The surface our binder covers is made of loops and short stretches of helix, with several basic side chains on one part and, on another, an exposed hydrophobic patch bordered by glutamates. It belongs to 2-C-methyl-D-erythritol 4-phosphate cytidylyltransferase from Candidatus Marinimicrobia.

Here is the target sequence: MSVSAVIVAAGNSKRMNDGVDKLAVELSGKPLLAWTISRFESTEIIDEIIVVTREDEVEKVKEMTKSEGFRKVSSIVKGGAFRQESTQNGLNATSNDSTVVLVHDGARPLVRTSDIKRIVESAEENGAALLALPSKESVKEVQDGRVTKTLPRESIWLAQTPQGFRKELLQKALSAAEKEGYIGTDEASLVERIGEEVAVIEGHSSNIKVTISSDIGIVRSLLEGEEESA

And here is our starting minibinder, 82 residues long: MDLPDDFDAEEREIARSMIRRYLRRIGASLDEVEIIARVIDVGDHRVIIVYAPGADLGVVYDLTDDDYQQARYAPVSDYLPQ

In silico complex, binder last:
């Protein structure tokens, strides 16, 4: 069994409200993206890392991986306009020996190595798995600015990454979506669409995806807390 | 295909990918159907929408969301309410 992690970092980070490139923001002397990669680098069950980034960032990321001493990063490839295209490009760059592939958001620098391992094990056993959190808030269906229904939150989970798959299953799901012009919100949704089940592993609330500027401050504080406890 | 002048270079690449996927979804080519691509503001969000005239659904991409958001299919009337 060979495990590849595809880290997707090719999004429109320049469109953040204040124009800040969130993946390049330094946290304790390292870019946010470097923290994300380091979580996979330090996870023993991961054999290789593919970083999918914007074409104009490929060389900068190469320099960063050398500077950080990452030995598992085997390829840094350009992404596409959509997440699905970036995931496909990352999958294409995985080793021919790879049998399990994880897909992870580059903007999630605090994923726990124990959770990465749990996703790998579940993906191998079940075919597909993702990290998720059960909703802790009442969930409302809304139309035209008004609540139409309160949904049963006990069955509603908020997806995170990594999401893990047997490689052939993920390729099949991507191919089907491409043929149909389907656009999913994540890789698990593509696997669901071809009729395959996705196992749920409860993640951790600290596995924050940096989406707005205020998330950076939260992640910095959490990371500093980890370093002081180490 | 020429896009309106108010698209920047990155937005043009996104829109071209959206058009390609939309055409696959509806089973058509540019020879067979007119496709409209627009950049619009919806509240505080800047959005690309791609659709065929008269279609119920279009492809929408939220440019303001810096979370590497996916394009999605949505009712055209939610974005262009006439």
């Amino acid at each position: 069994m060979s495990v590849s992690a595809v880290i997707v970092a090719a999004g429109n980070s320049k469109r953040m409200n204040d124009g800040v490139d969130k993946l390049a923001v330094e946290l304790s002397g390292k870019p946010l993206l470097a923290w994300t990669i380091s979580r996979f680098e330090s996870t023993e069950i991961i054999d290789e890392i593919i970083v999918v980034t914007r074409e104009d960032e490929v060389e900068k990321v190469k320099e960063m991986t050398k500077s950080e001493g990452f030995r598992k990063v085997s390829s840094i490839v350009k992404g596409g306009a959509f997440r699905q295209e970036s995931t496909q490009n990352g999958l294409n760059a995985t080793s021919n020996d790879s049998t399990v592939v994880l897909v992870h958001d580059g903007a999630r620098p605090l994923v726990r190595t124990s959770d990465i391992k749990r996703i790998v094990e579940s993906a191998e056993e079940n075919g597909a798995a993702l990290l998720a959190l059960p909703s802790k808030e009442s969930v409302k269906e809304v139309q035209d600015g008004r609540v139409t229904k309160t949904l049963p939150r006990e069955s509603i989970w908020l997806a995170q990454t990594p999401q893990g798959f047997r490689k052939e299953l993920l390729q099949k799901a991507l191919s089907a979506a491409e043929k149909e012009g389907y656009i999913g919100t994540d890789e698990a949704s593509l696997v669901e669409r071809i009729g395959e089940e996705v196992a749920v592993i409860e993640g951790h609330s600290s596995n924050i995806k940096v989406t707005i500027s205020s998330d950076i401050g939260i992640v910095r504080s959490l990371l500093e807390g980890e370093e002081e406890s180490a | 295909m020429d896009l309106p002048d108010d698209f920047d270079a990155e937005e043009r690449e996104i829109a071209r990918s959206m058009i390609r996927r939309y055409l696959r979804r509806i089973g058509a080519s540019l020879d067979e159907v007119e496709i409209i691509a627009r950049v619009i503001d919806v509240g505080d969000h800047r959005v690309i929408i791609v659709y065929a005239p008269g279609a119920d659904l279009g492809v929408v991409y939220d440019l303001t969301d810096d979370d590497y958001q996916q394009a999605r299919y949505a009712p055209v009337s939610d974005y262009l309410p006439q």

Every structure and every change in binding here is predicted, not measured.

At the outset, the binder's first helix and two of its strands meet target Phe82 and Ile183, while an acidic binder loop lies beside target Lys209 and Thr211.

We begin on the binder's fourth strand with Y73P. Tyr73 rests against target Ile183 and hydrogen-bonds to the backbone of Gly181. The substitution is predicted to weaken binding. The variant cannot be placed reliably on the target, plausibly because proline both removes the ring and fits poorly into a strand.

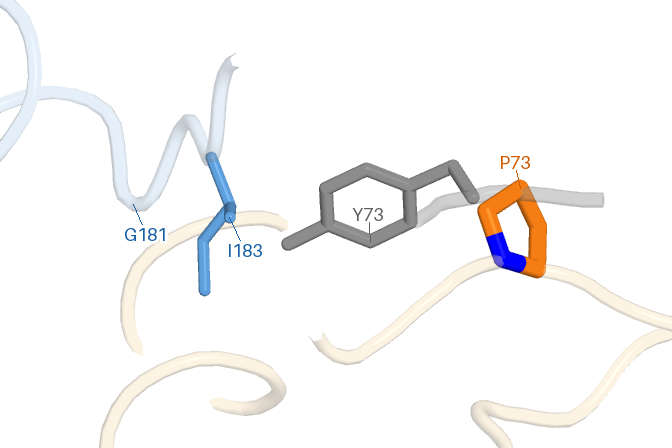
Y73P beside target Gly181 and Ile183, with the old side chain in gray, the new one in orange and target residues in blue. The close-ups each come from a single predicted structure, whose polar contacts are dashed; the description keeps to bonds found in a majority of the models.

The second trial, E10L, moves to the first helix, where Glu10 forms salt bridges with target Arg15 and Arg54. The result is inferior by the score. No dependable pose emerges, though we might infer that a hydrophobic side chain is ill suited to such polar surroundings.

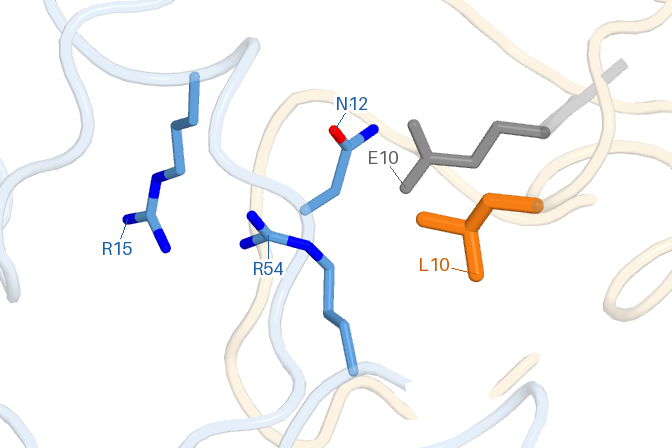
E10L with target Asn12, Arg15 and Arg54.

Now to the acidic loop, and D67G. Asp67 holds target Lys209 through packing, a salt bridge and a backbone hydrogen bond. Glycine is predicted to diminish binding, so we keep the starting design. The bound arrangement is uncertain; losing the side chain may leave the loop too flexible.

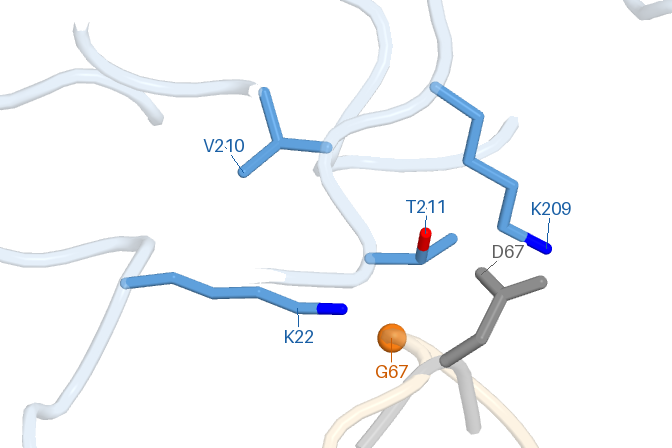
D67G laid onto the earlier pose, with target Lys22, Lys209, Val210 and Thr211.

D67E replaces that same aspartate, the partner of target Lys209. It is predicted to improve binding and becomes the best design so far. Glu67 leaves the lysine and packs against target Thr211, which binder Asp66 releases. Meanwhile binder Glu10 gains a hydrogen bond to target Asn12, and Glu11 loses its salt bridge to target Arg15. Perhaps a longer acid seats the loop better, but this exchange of contacts gives no clear explanation.

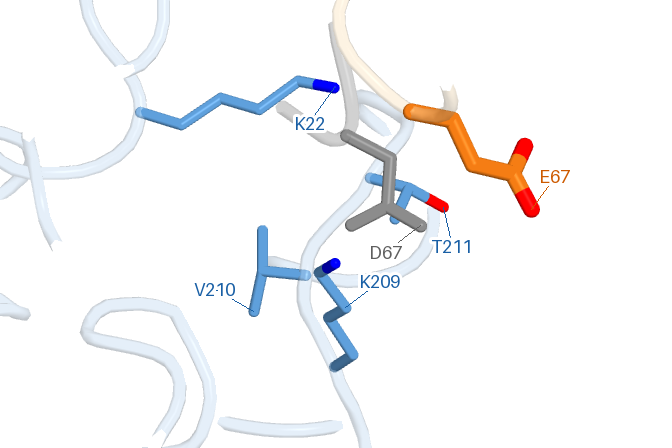
D67E among target Lys22, Lys209, Val210 and Thr211.

With Glu67 in place, we try R21S in the first helix. Arg21 lies across target Phe82 and Ile183 and pairs with Glu178. Serine is predicted to impair binding severely. There is no trustworthy pose to inspect, but so short a side chain probably leaves the hydrophobic patch uncovered.

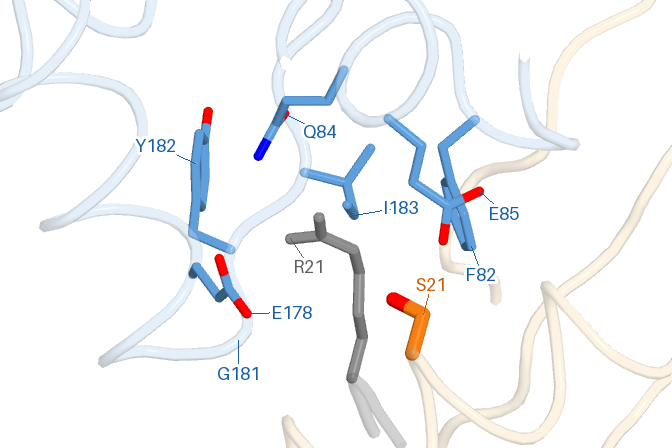
R21S facing target Phe82, Glu178, Ile183 and their neighbours.

Q70N shortens a loop glutamine that leans on target Arg83. This variant is superior by the score, and we carry it forward. Asn70 has no persistent partner on the target, so the contacts don't account for the gain. An effect on the loop's own shape is one possibility.

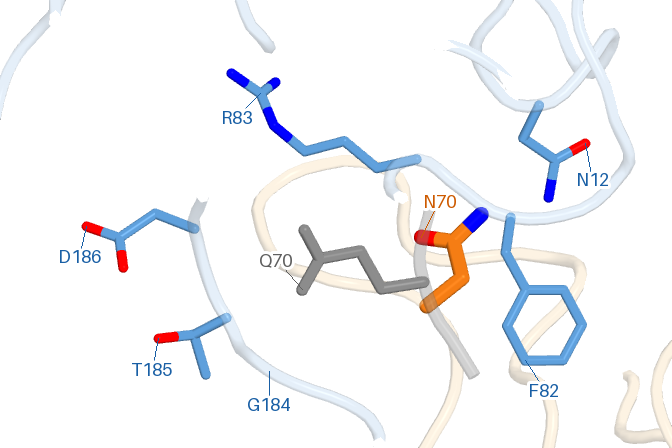
Q70N near target Phe82, Arg83 and Thr185.

Next comes Y68D in the same loop. Tyr68 originally touched target Val8, Gly11 and Arg83, but in the best design so far it has no lasting contact. The substitution is predicted to strengthen binding, and it stays. Asp68 forms a salt bridge with target Lys209, so an idle ring seems to have been traded for a complementary charge. Elsewhere, binder Glu10 pairs with target Arg15, and binder Asp65 and Glu67 settle against target Met16 and Ser13, respectively.

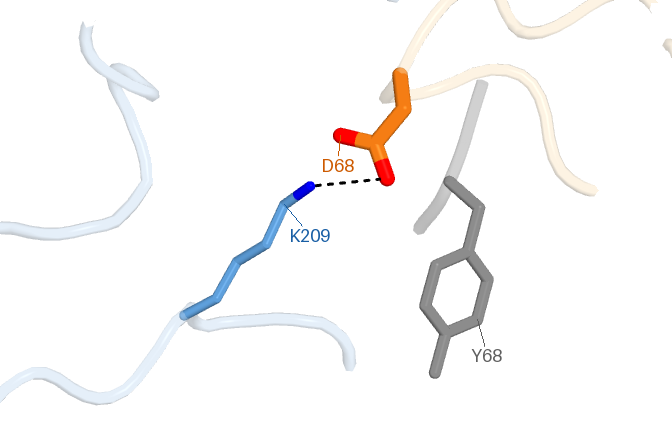
Y68D and target Lys209, with the old binder laid onto the new pose.

D66E lengthens another loop acid. Asp66 sits against target Asn12 and makes a salt bridge with Arg15. The change is predicted to weaken binding sharply. Glu66 instead touches target Ser13, Met16 and Thr211, with a backbone hydrogen bond to Lys22, and the contacts just gained by binder Glu10, Asp65 and Glu67 disappear. Since the charge is unchanged, the extra length probably pushes the loop out of register.

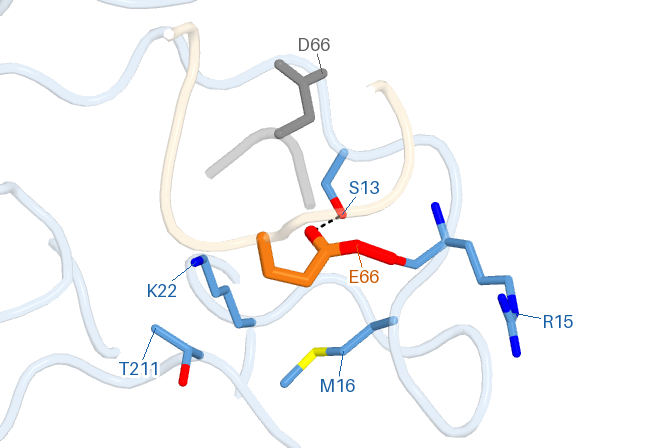
D66E with target Ser13, Arg15, Met16, Lys22 and Thr211, the old binder laid onto the new pose.

Back in the first helix, S17K replaces a serine that touches target Phe82 and hydrogen-bonds to Glu85. By the score, lysine is inferior. Yet it forms a salt bridge with target Glu85 and packs against that residue, Ala81 and Phe82. Confining and desolvating a long, charged side chain may cost more than those contacts return.

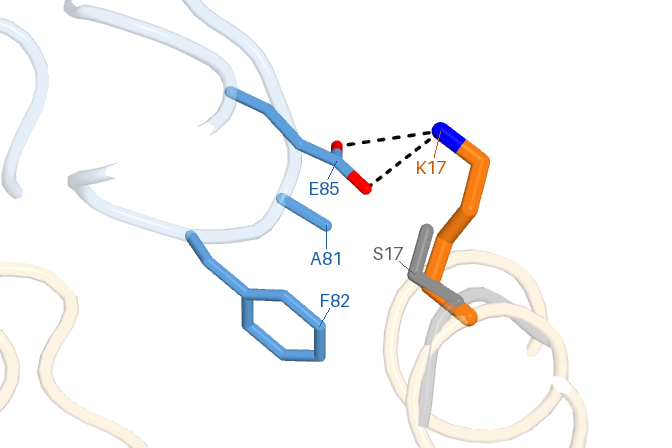
S17K against target Ala81, Phe82 and Glu85.

On the third strand, Y61E exchanges a tyrosine that rests on target Phe82. This is predicted to diminish binding greatly, and the complex can no longer be modelled with confidence. A likely reason is that a carboxylate cannot replace aromatic packing against a phenylalanine; the binder's own fold might suffer too.

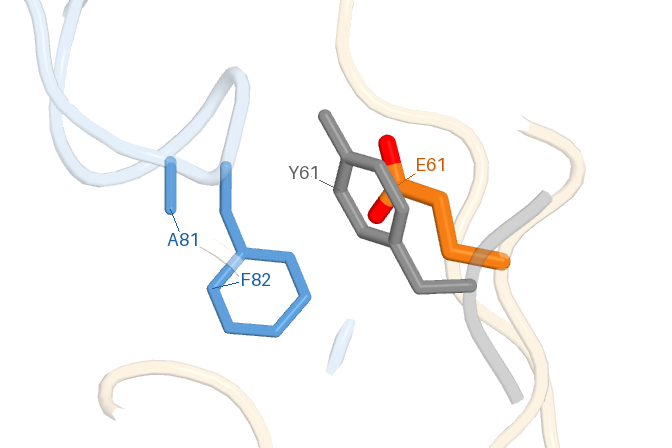
Y61E next to target Ala81 and Phe82.

The next trial is T64R, at a loop threonine that only grazes target Arg15 and Met16. Arginine is predicted to impair binding. It merely brushes target Met16, and the larger changes occur elsewhere. Binder Arg21 and Asp68 gain salt bridges to target Glu85 and Arg83, respectively, but binder Glu67 leaves target Ser13, and binder Gln69 loses hydrogen bonds to the backbones of target Gly80 and Arg83. Disturbing the loop apparently outweighs the added charge pairs.

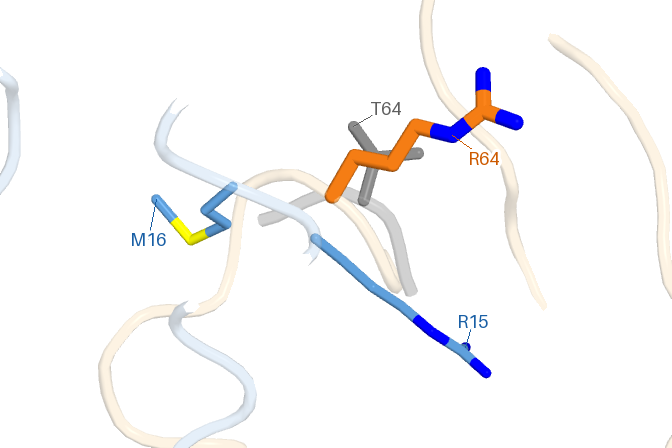
T64R alongside target Arg15 and Met16.

N70S revisits the loop asparagine, which now makes only glancing contact with target Arg83 and Thr185. The variant is inferior by the score. Ser70 finds no steady partner, and neighbouring Ala71 loses its packing against target Ile183. With asparagine favored over both glutamine and serine, this position may act through local conformation.

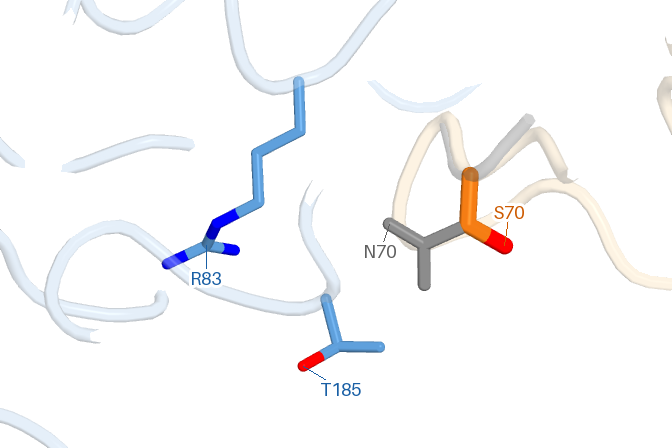
N70S near target Arg83 and Thr185.

One residue earlier, we try Q69N. Gln69 nestles among target Ala10, Gly11, Phe82 and Arg83. It hydrogen-bonds to target Ser86 and the backbone of Gly80, and its own backbone bonds to that of Arg83. The substitution is predicted to weaken binding. Asn69 turns to the backbones of target Gly184 and Thr185 for hydrogen bonds and packs against Thr185. Contacts shift across the interface: binder Asp66 gains a salt bridge to target Lys22, for example, while binder Glu10 loses one to Arg15. The shorter amide probably cannot reach the original partners.

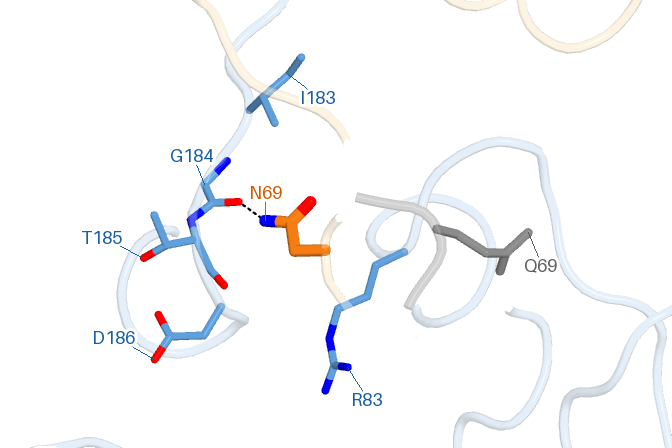
Q69N with target Arg83, Gly184 and Thr185, the old binder laid onto the new pose.

E10Q removes the charge from the helix glutamate that bridges to target Arg15 and Arg54. Predicted binding is essentially unchanged, and we keep Glu10. Gln10 makes no sustained contact, which suggests those salt bridges contribute little overall. The earlier trouble with leucine may therefore reflect lost polarity more than lost charge.

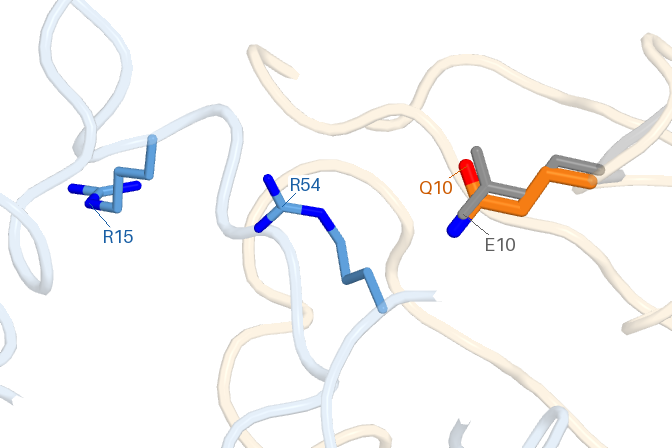
E10Q with target Arg15 and Arg54.

Further along that helix is R21Y. Arg21 now packs against target Phe82, Glu178, Gly181 and Ile183, forms a salt bridge with Glu178, and hydrogen-bonds to the backbones of Ala177 and Tyr182. Tyrosine is predicted to boost binding and is retained. It gives up those polar bonds, but keeps the packing partners and adds target Tyr182 to them. Taken with the serine trial, this suggests that the position needs bulk over the hydrophobic patch, which a ring supplies well.

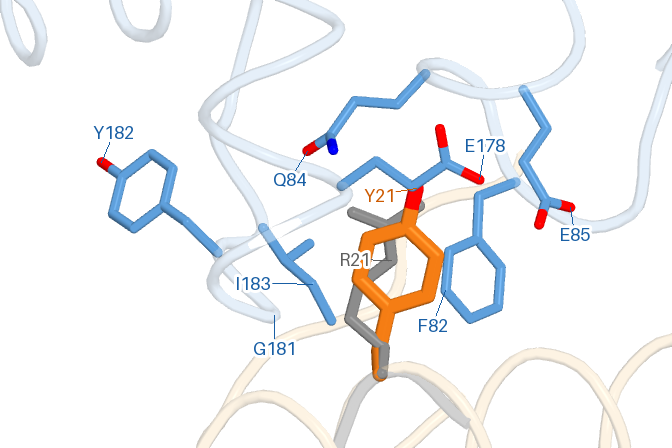
R21Y over target Phe82, Glu178, Gly181, Tyr182 and Ile183.

That brings us to the best design overall, R21Y/D67E/Y68D/Q70N, which is far superior to the start by the score and has a confidently predicted interface.

Its sequence is: MDLPDDFDAEEREIARSMIRYYLRRIGASLDEVEIIARVIDVGDHRVIIVYAPGADLGVVYDLTDDEDQNARYAPVSDYLPQ

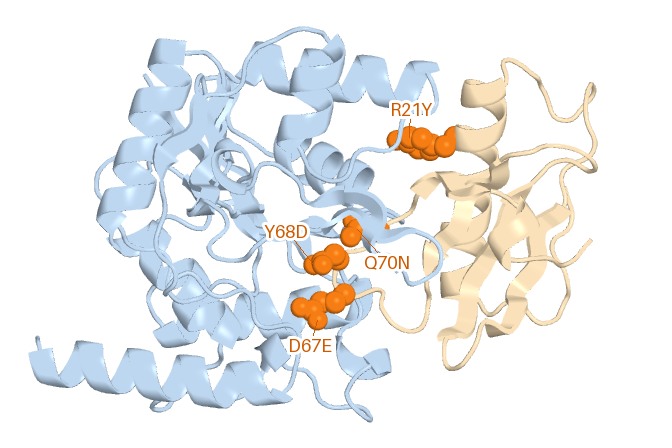
The final complex, with the target in pale blue, the binder in pale orange and the side chains that differ from the start as orange spheres.

So what does this target want from a binder? The predictions favor covering target Phe82 and Ile183 with aromatic side chains, here tyrosines at binder positions 21, 61 and 73, with a small serine at 17 beside target Glu85. In the loop they favor acids of particular lengths: Asp66 for target Arg15, Glu67 for target Ser13 and Lys22, and Asp68 for target Lys209. Binder position 69 does better with the reach of glutamine, 70 with asparagine, and 10 accepts either glutamate or glutamine.

They argue against stripping bulk from the hydrophobic patch, and against proline at binder position 73, glycine at 67, leucine at 10 and long basic side chains at 17 or 64. A new salt bridge is no guarantee of a predicted gain here; the side chain's size, and its effect on the neighbouring contacts, seem to matter at least as much.